Designing a minibinder against a Nitrosopumilales DNA primase

An arginine stood out from a loop at one edge of the binding site, beside a mostly nonpolar patch of leucine and isoleucine side chains. The surface belonged to a DNA primase from Nitrosopumilales, possibly a single domain of it, and the binder was a 73-residue helical protein. All structures and effects on binding described here were computed estimates, not measurements.

Target sequence: MEELTPQRVADILKDATKDIKQQTTEPKKVSEVDKQLADATSKVYNDLNETLEAVGLDSNNEQLFKVPISELVDKLSTQTGIKYLILDGIITQRLLDGANQSGIEYIVGHRIANVSNSDGVILKTFTELGIT

Starting binder: SKKNADAVNKIAQAMVKYGFGPEAVAKFAQMVKETKKDDITEKKVKRAEKALDVAKKLKLTPDEAVDQLDLVL

A model of the two together, with the target as the first chain:
């Protein structure tokens, strides 16, 4: 085991403090995308929460479908034009593999399980977007 | 409480009904203790049973199924 020196501890604490302070200095482009995702998500969240359903939105934020999560992988195999996938459930690797085939850019859920490969799909939780 | 213990037992029995094994049940019991789920109502039991049906249909792992149960309880 590597021994933690005072300098190494100080470096770890400095990096953690710096990251907290700099969260507000991220590029506007990234912040604007997060705002758009949060806006789209918050509009469907109240009707979606506690339903075990998923909603697909197109590039105009219009709803393409709302289906039970248990049917979601089959739905993704036939639906085109999905930009956002928002679900009242857990984001898993199996779901992500199906979503990647559909060209989905964003998936929002309650939790992200052990996903090893997102294939360029952006994953967020409702908590990360400030939605409770 | 006896009411909460009965609810936990109902959910554990439902896990077995849906084909989850001892590992998943043990992880569920540990989650209930760690997150201090001490007011599991009958409404929550019914939601947990629905969530287990989803977990079976999606072939969730023991860890994923327990995560799903934590969300609804």
């Amino acid at each position: 085991m590597e021994e933690l020196t005072p300098q190494r501890v100080a470096d770890i604490l400095k990096d953690a403090t710096k990251d907290i302070k700099q969260q507000t200095t991220e590029p506007k482009k990234v912040s604007e995308v997060d705002k758009q995702l949060a806006d789209a998500t918050s509009k469907v969240y109240n009707d979606l929460n506690e339903t075990l359903e998923a909603v697909g939105l197109d590039s105009n934020n219009e709803q393409l479908f709302k289906v039970p999560i248990s049917e979601l992988v089959d739905k993704l195999s036939t639906q085109t034009g999905i930009k956002y996938l928002i679900l009242d459930g857990i984001i898993t690797q199996r779901l992500l593999d199906g979503a990647n085939q559909s060209g989905i850019e964003y998936i929002v859920g309650h939790r992200i399980a052990n996903v090893s490969n997102s294939d360029g799909v952006i994953l967020k939780t409702f908590t990360e977007l400030g939605i409770t | 409480s006896k009411k909460n213990a009965d609810a936990v037992n109902k959910i554990a029995q439902a896990m077995v009904k849906y084909g989850f094994g001892p590992e998943a049940v043990a992880k569920f019991a540990q989650m209930v203790k760690e997150t201090k789920k001490d007011d599991i109502t009958e409404k929550k039991v019914k939601r947990a049973e629905k969530a287990l049906d989803v977990a079976k249909k999606l072939k969730l792992t023991p860890d994923e199924a327990v995560d799903q149960l934590d969300l609804v309880l």

That arginine, Arg111, formed salt bridges with Asp67 and Asp70 in the binder's fourth helix. From the same helix, Glu64 lay against the target's Thr92, and Leu71 against its Gly89, Ile90, His110 and Arg111. The binder's third helix ran past the target's Leu52, Ile69 and Ser70, and the backbone at its end hydrogen-bonded to the target's Arg94. Every replacement was made in the binder and judged against the parent sequence, meaning the best design up to that point.

The first design combined Ala12 to Leu with Val54 to Lys and was predicted to bind much worse. It could not be placed reliably on the target. Ala12 had made no lasting contact, whereas Val54 had rested on the target's Ile69. A charge against that nonpolar side chain may have been costly, but the two replacements could not be separated.

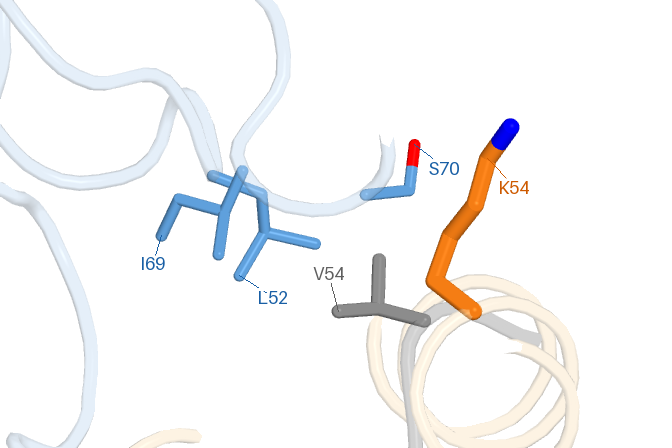
Val54 to Lys, overlaid on the parent's pose, with the old side chain in gray, the new one in orange and the target's Leu52, Ile69 and Ser70 in blue. The close-ups each come from a single predicted structure, whose polar contacts are dashed; the description keeps to bonds found in a majority of the models.

Val54 to Ile was predicted to be harmless, with no clear gain. The longer side chain kept the target's Ile69 and reached Leu52 and Ser70 too. Meanwhile the binder's Lys59 lost its backbone hydrogen bond to Arg94 and its Leu71 left Arg111, which perhaps offset the extra packing. The parent sequence stayed.

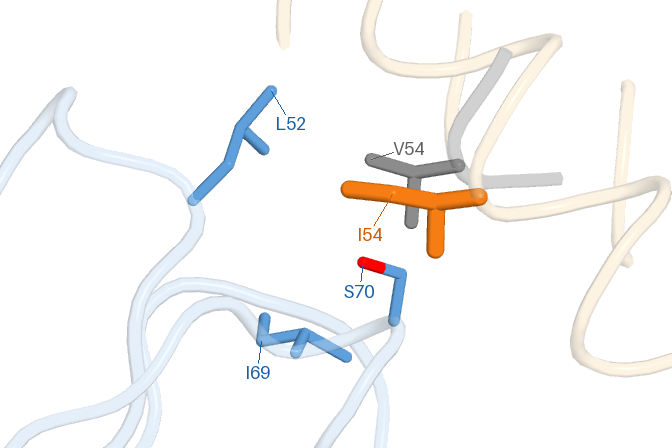
Val54 to Ile beside the target's Leu52, Ile69 and Ser70.

Lys50 to Leu left predicted binding about the same and was not kept. The lysine had lain against the target's Leu52, presumably through its methylene groups, while the leucine only grazed it. A more hydrophobic residue offered little when it scarcely reached its partner.

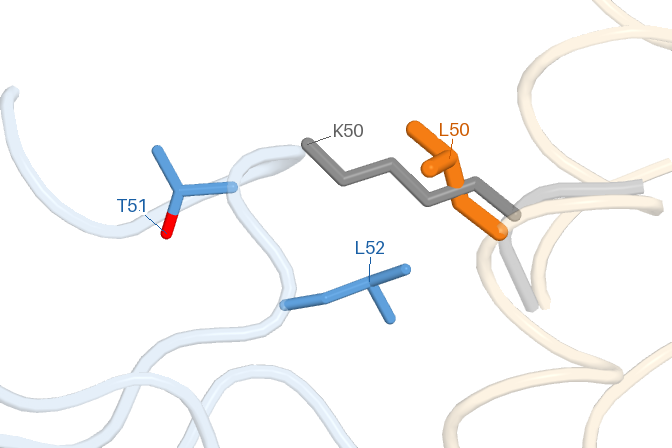
Lys50 to Leu near the target's Thr51 and Leu52.

Lys3 to Pro, Val54 to Ile and Gln68 to Phe together were predicted to bind better, and this became the parent sequence. Position 3 stayed out of the interface. Ile54 met the target's Leu52 and Ser70, and the same Arg94 and Arg111 contacts were lost as with Ile54 alone. Where Gln68 had merely brushed the target's Leu52, Gly89 and Ile90, the phenyl ring settled against Leu52 and Ile90. Covering those nonpolar residues was a plausible source of the gain, although Phe68 was not isolated.

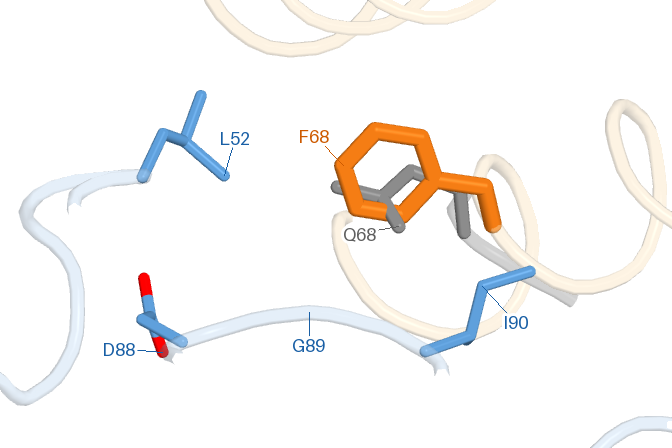
Gln68 to Phe with the target's Leu52, Asp88, Gly89 and Ile90.

Leu71 to Gln was predicted to be helpful and was carried forward. Like the leucine, the glutamine lay against the target's Gly89 and His110, but it also hydrogen-bonded to Asp88, at both side chain and backbone. The binder's Phe68 picked up the target's Ile69 as well. The amide probably satisfied polar groups on this loop that a hydrocarbon could not.

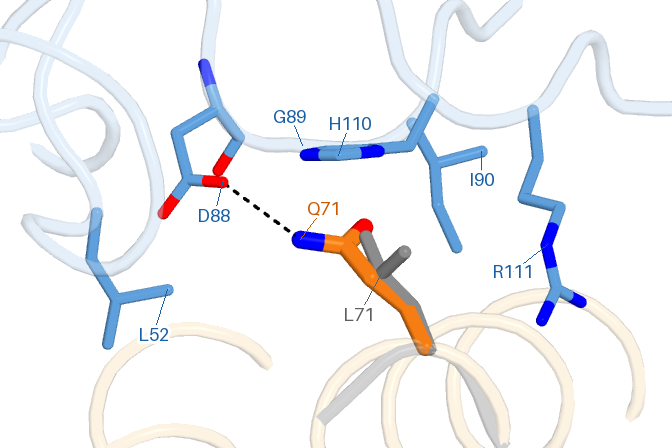
Leu71 to Gln, with the old binder overlaid on the new pose, near the target's Asp88, Gly89, His110 and Arg111.

With Lys59 to Gly, the binder was predicted to bind worse, so the lysine stayed. It had only skimmed the target's Arg94. The glycine made a backbone hydrogen bond to that arginine, and the binder's Glu64 gained a salt bridge to it, while Phe68 lost the target's Ile69. The lost packing, or a more flexible loop, may have outweighed the new polar contacts.

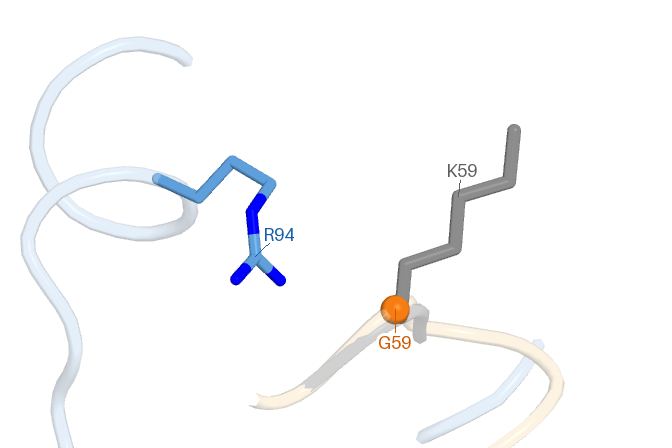
Lys59 to Gly next to the target's Arg94.

Glu64 to Trp was predicted to be very harmful and was dropped. The glutamate had fitted against the target's Thr92 and Ala113, and the variant had no dependable binding mode. Tryptophan both removed a charge and added bulk, and this design could not say which mattered.

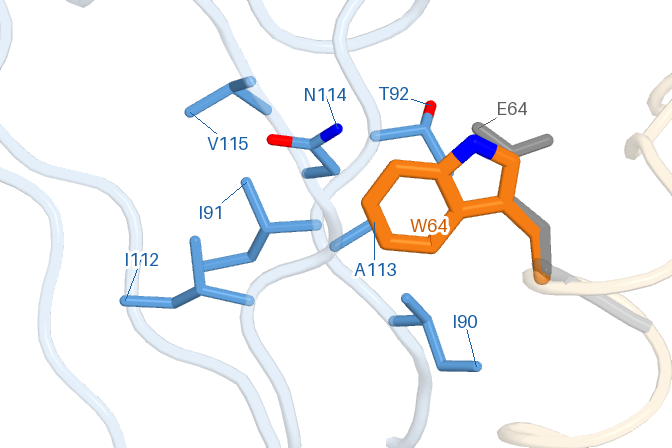
Glu64 to Trp, overlaid on the parent's pose, near the target's Ile90, Thr92, Ile112 and Ala113.

Glu64 to Gln was also predicted to bind much worse. The model could not settle on a complex, although glutamine has nearly the same shape as glutamate. That pointed to the carboxylate itself, perhaps through attraction to the target's nearby Arg94. The parent's contacts, with Thr92 and Ala113, did not explain so large an effect. Glu64 was retained.

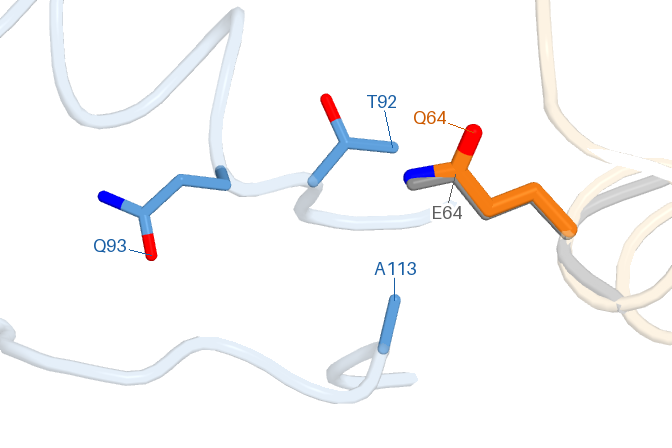
Glu64 to Gln, overlaid on the parent's pose, with the target's Thr92, Gln93 and Ala113.

A design with Lys33 to Leu, Arg47 to Asn and Phe68 to Gln was predicted to bind far worse and was set aside. Its position on the target was uncertain. In the parent, Lys33 had glanced off the target's Thr17 and Ile20, Arg47 had leaned on Glu50, and Phe68 had covered Leu52, Ile69 and Ile90. Losing that nonpolar cover was a reasonable suspect, but the other replacements could have contributed.

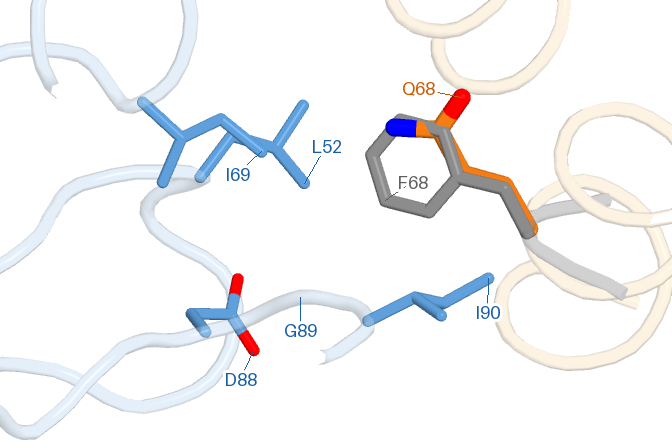
Phe68 to Gln, overlaid on the parent's pose, among the target's Leu52, Ile69 and Ile90.

Leu58 to Trp was predicted to be harmful, and the parent sequence stood. The backbone hydrogen bond to the target's Arg94 survived, and the indole traded Ser70 for Ile69, Leu72, Val73 and Leu95. Elsewhere, the binder's Arg47 took over from Lys50 on the target's Leu52, and Phe68 came off Ile69. The large ring seemed to gain its own contacts at the expense of the surrounding fit.

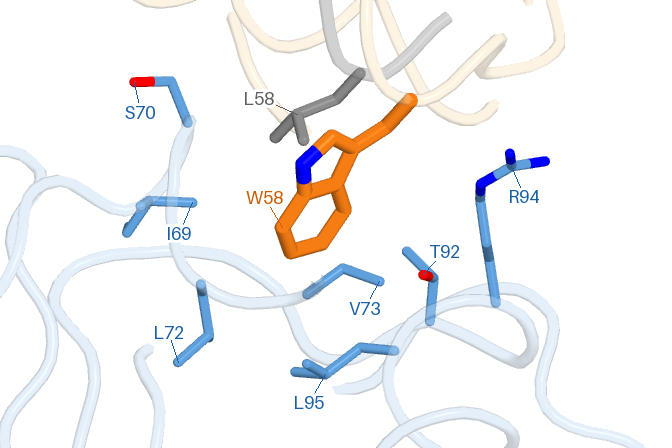
Leu58 to Trp near the target's Ile69, Ser70, Leu72, Val73, Arg94 and Leu95.

Asp67 to Leu was predicted to bind much better and gave a new parent sequence. By this stage the aspartate had lost its original salt bridge and was only weakly in touch with the target's Ile90 and Arg111. Leucine nestled against both and against Ala113. It probably exchanged a poorly paired charge for nonpolar burial, helped by the hydrocarbon stretch that an arginine offers below its charged tip.

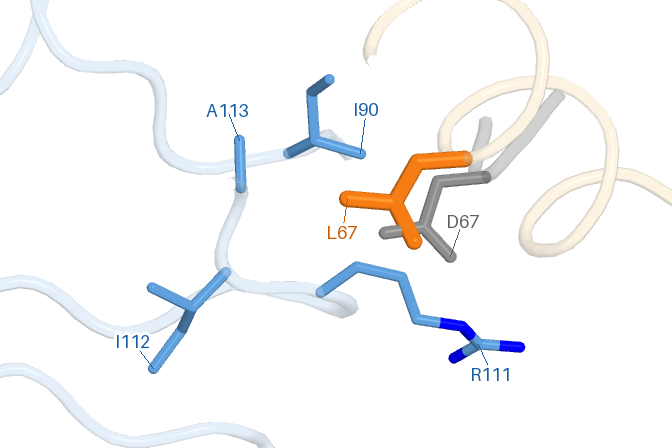
Asp67 to Leu with the target's Ile90, Arg111, Ile112 and Ala113.

Val16 to Arg with Leu58 to Ile was predicted to be helpful, and both were kept. Val16 had touched the target's Leu4, whereas the arginine found no regular partner. Ile58 held the same Ser70 contact and Arg94 backbone hydrogen bond as the leucine. The binder shifted, and its Gln71 lost the bond to the backbone of the target's Asp88. These contacts did not explain the gain.

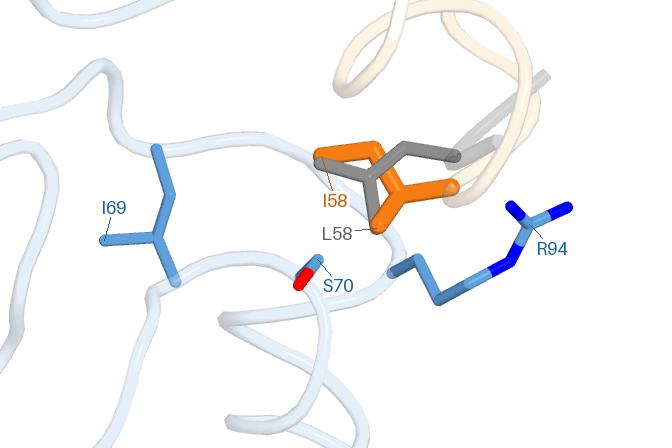
Leu58 to Ile beside the target's Ile69, Ser70 and Arg94.

Combining Ile54 to Tyr, Leu67 to Arg and Gln71 to Gly was predicted to be very harmful, and none was adopted. No convincing complex emerged. Tyrosine added bulk against the target's Leu52, Ile69 and Ser70, arginine brought a like charge toward Arg111, and glycine removed the side chain that bonded to Asp88. Any of these could have been responsible.

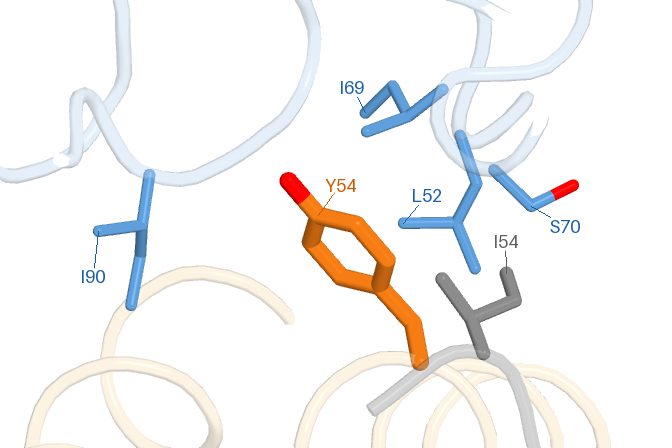
Ile54 to Tyr with the target's Leu52, Ile69, Ser70 and Ile90.

Glu64 to Ala paired with Gln71 to Leu was predicted to bind much worse and was discarded. The binder had no well-defined placement. It had given up both the carboxylate beside the target's Ile90 and Thr92 and the amide that bonded to Asp88, and earlier single replacements suggested that each loss counted.

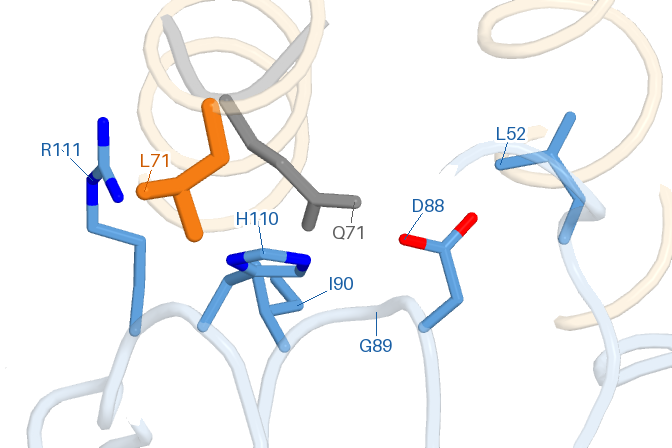
Gln71 to Leu, overlaid on the parent's pose, near the target's Asp88, Gly89, His110 and Arg111.

For Pro3 to Leu, Lys50 to Ala and Gln71 to Lys, the prediction was again much worse binding, leaving the parent in place. The docking was unreliable. Position 3 had been outside the interface, and alanine shortened the side chain that reached the target's Leu52. Lys71 might have paired with the target's Asp88, but it would also have approached Arg111. No single cause could be assigned.

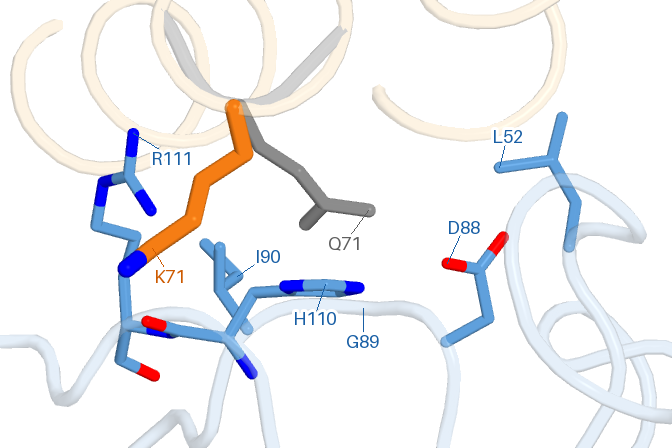
Gln71 to Lys, overlaid on the parent's pose, near the target's Asp88, Gly89, His110 and Arg111.

Phe68 to Leu was predicted to be harmless, though no improvement, so the phenylalanine remained. The binder shifted, and the leucine kept the target's Ile90 while letting go of Leu52 and Ile69. An aromatic ring therefore appeared dispensable, and nonpolar contact with Ile90 may have been enough.

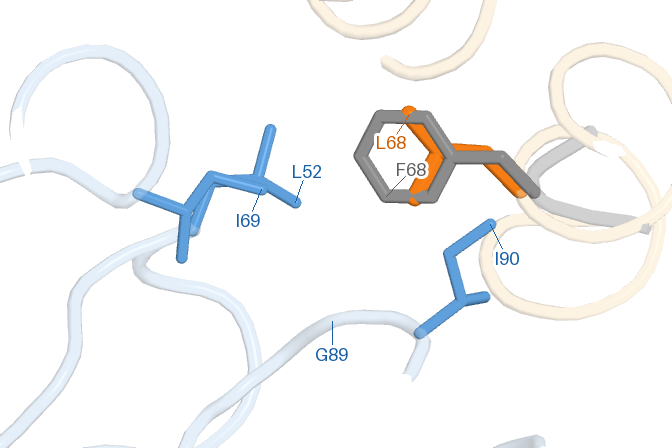
Phe68 to Leu among the target's Leu52, Ile69, Gly89 and Ile90.

The design carrying Ile54 to His, Glu64 to Phe and Gln71 to Thr was predicted to bind far worse and was not kept. It adopted a different pose. His54 left the target's Leu52, Ile69 and Ser70 for Pro68, and Phe64 left Ile90 and Thr92 for Val73. Thr71 moved from the Asp88 region to Ile69 and made a main-chain hydrogen bond with Ile90. The new contacts apparently could not make up for the original arrangement.

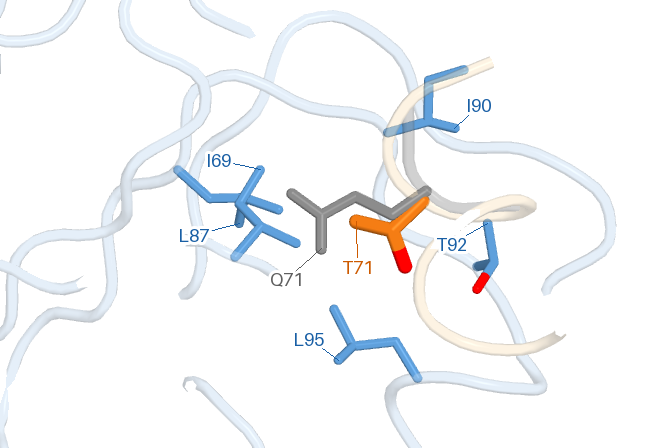
Gln71 to Thr, with the old binder overlaid on the new pose, near the target's Ile69, Leu87, Ile90, Thr92 and Leu95.

Glu64 to Ile was predicted to be very harmful and was rejected. A nonpolar residue might have seemed suited to the glutamate's neighbors, the target's Ile90 and Thr92, yet no trustworthy complex resulted. As with tryptophan and glutamine, the missing carboxylate was the likeliest common cause.

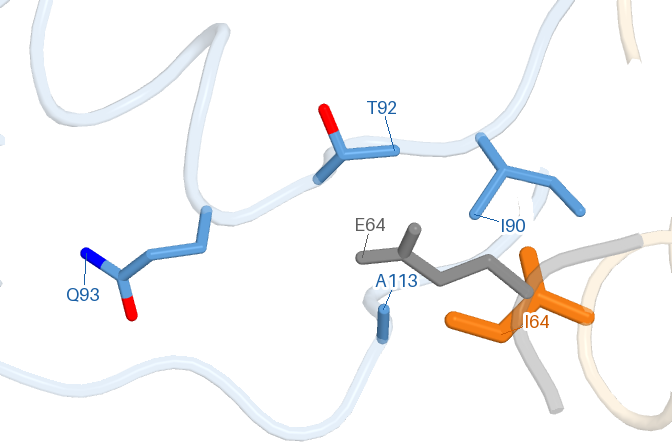
Glu64 to Ile with the target's Ile90, Thr92, Gln93 and Ala113.

The best design overall was the one that introduced Arg16 and Ile58, having inherited Pro3, Ile54, Leu67, Phe68 and Gln71. It was predicted to bind much better than the starting binder, with a confidently modelled interface.

Final binder: SKPNADAVNKIAQAMRKYGFGPEAVAKFAQMVKETKKDDITEKKVKRAEKALDIAKKIKLTPDEAVLFLDQVL

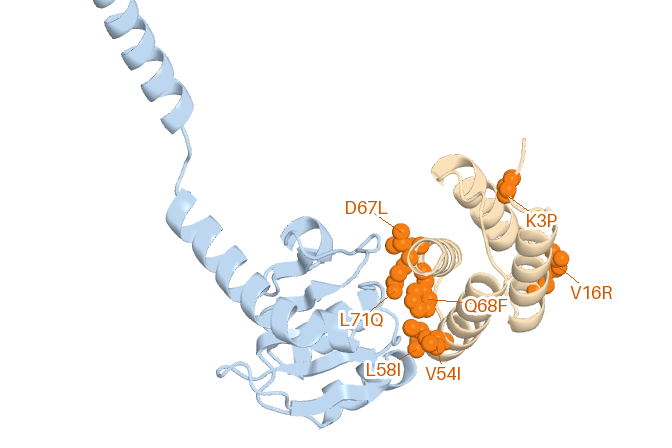
The final complex, with the target in pale blue, the binder in pale orange and the side chains that differ from the start as orange spheres.

The predictions favored a nonpolar center with specific polar residues around it, supplied mostly by the binder's fourth helix. Leucine at 67, against the target's Ile90, Arg111 and Ala113, gave the largest gain from a single replacement. Phenylalanine or leucine at 68 also covered Ile90. Glutamine was preferred to leucine at 71, where it bonded to the target's Asp88, and glutamate at 64 was preferred to everything tried, even glutamine. Asp70 formed a salt bridge with the target's Arg111 but was never varied.

On the third helix, the predictions favored medium-sized aliphatic residues: valine or isoleucine at 54, facing the target's Ile69, and isoleucine or leucine at 58, beside Ser70 with the backbone bonded to Arg94. Position 50 accepted lysine or leucine. They argued against removing the charge at 64, putting tryptophan at 58 or putting glycine at 59. Less certainly, since these came only in combinations, they disfavored charged or aromatic residues at 54 and arginine at 67.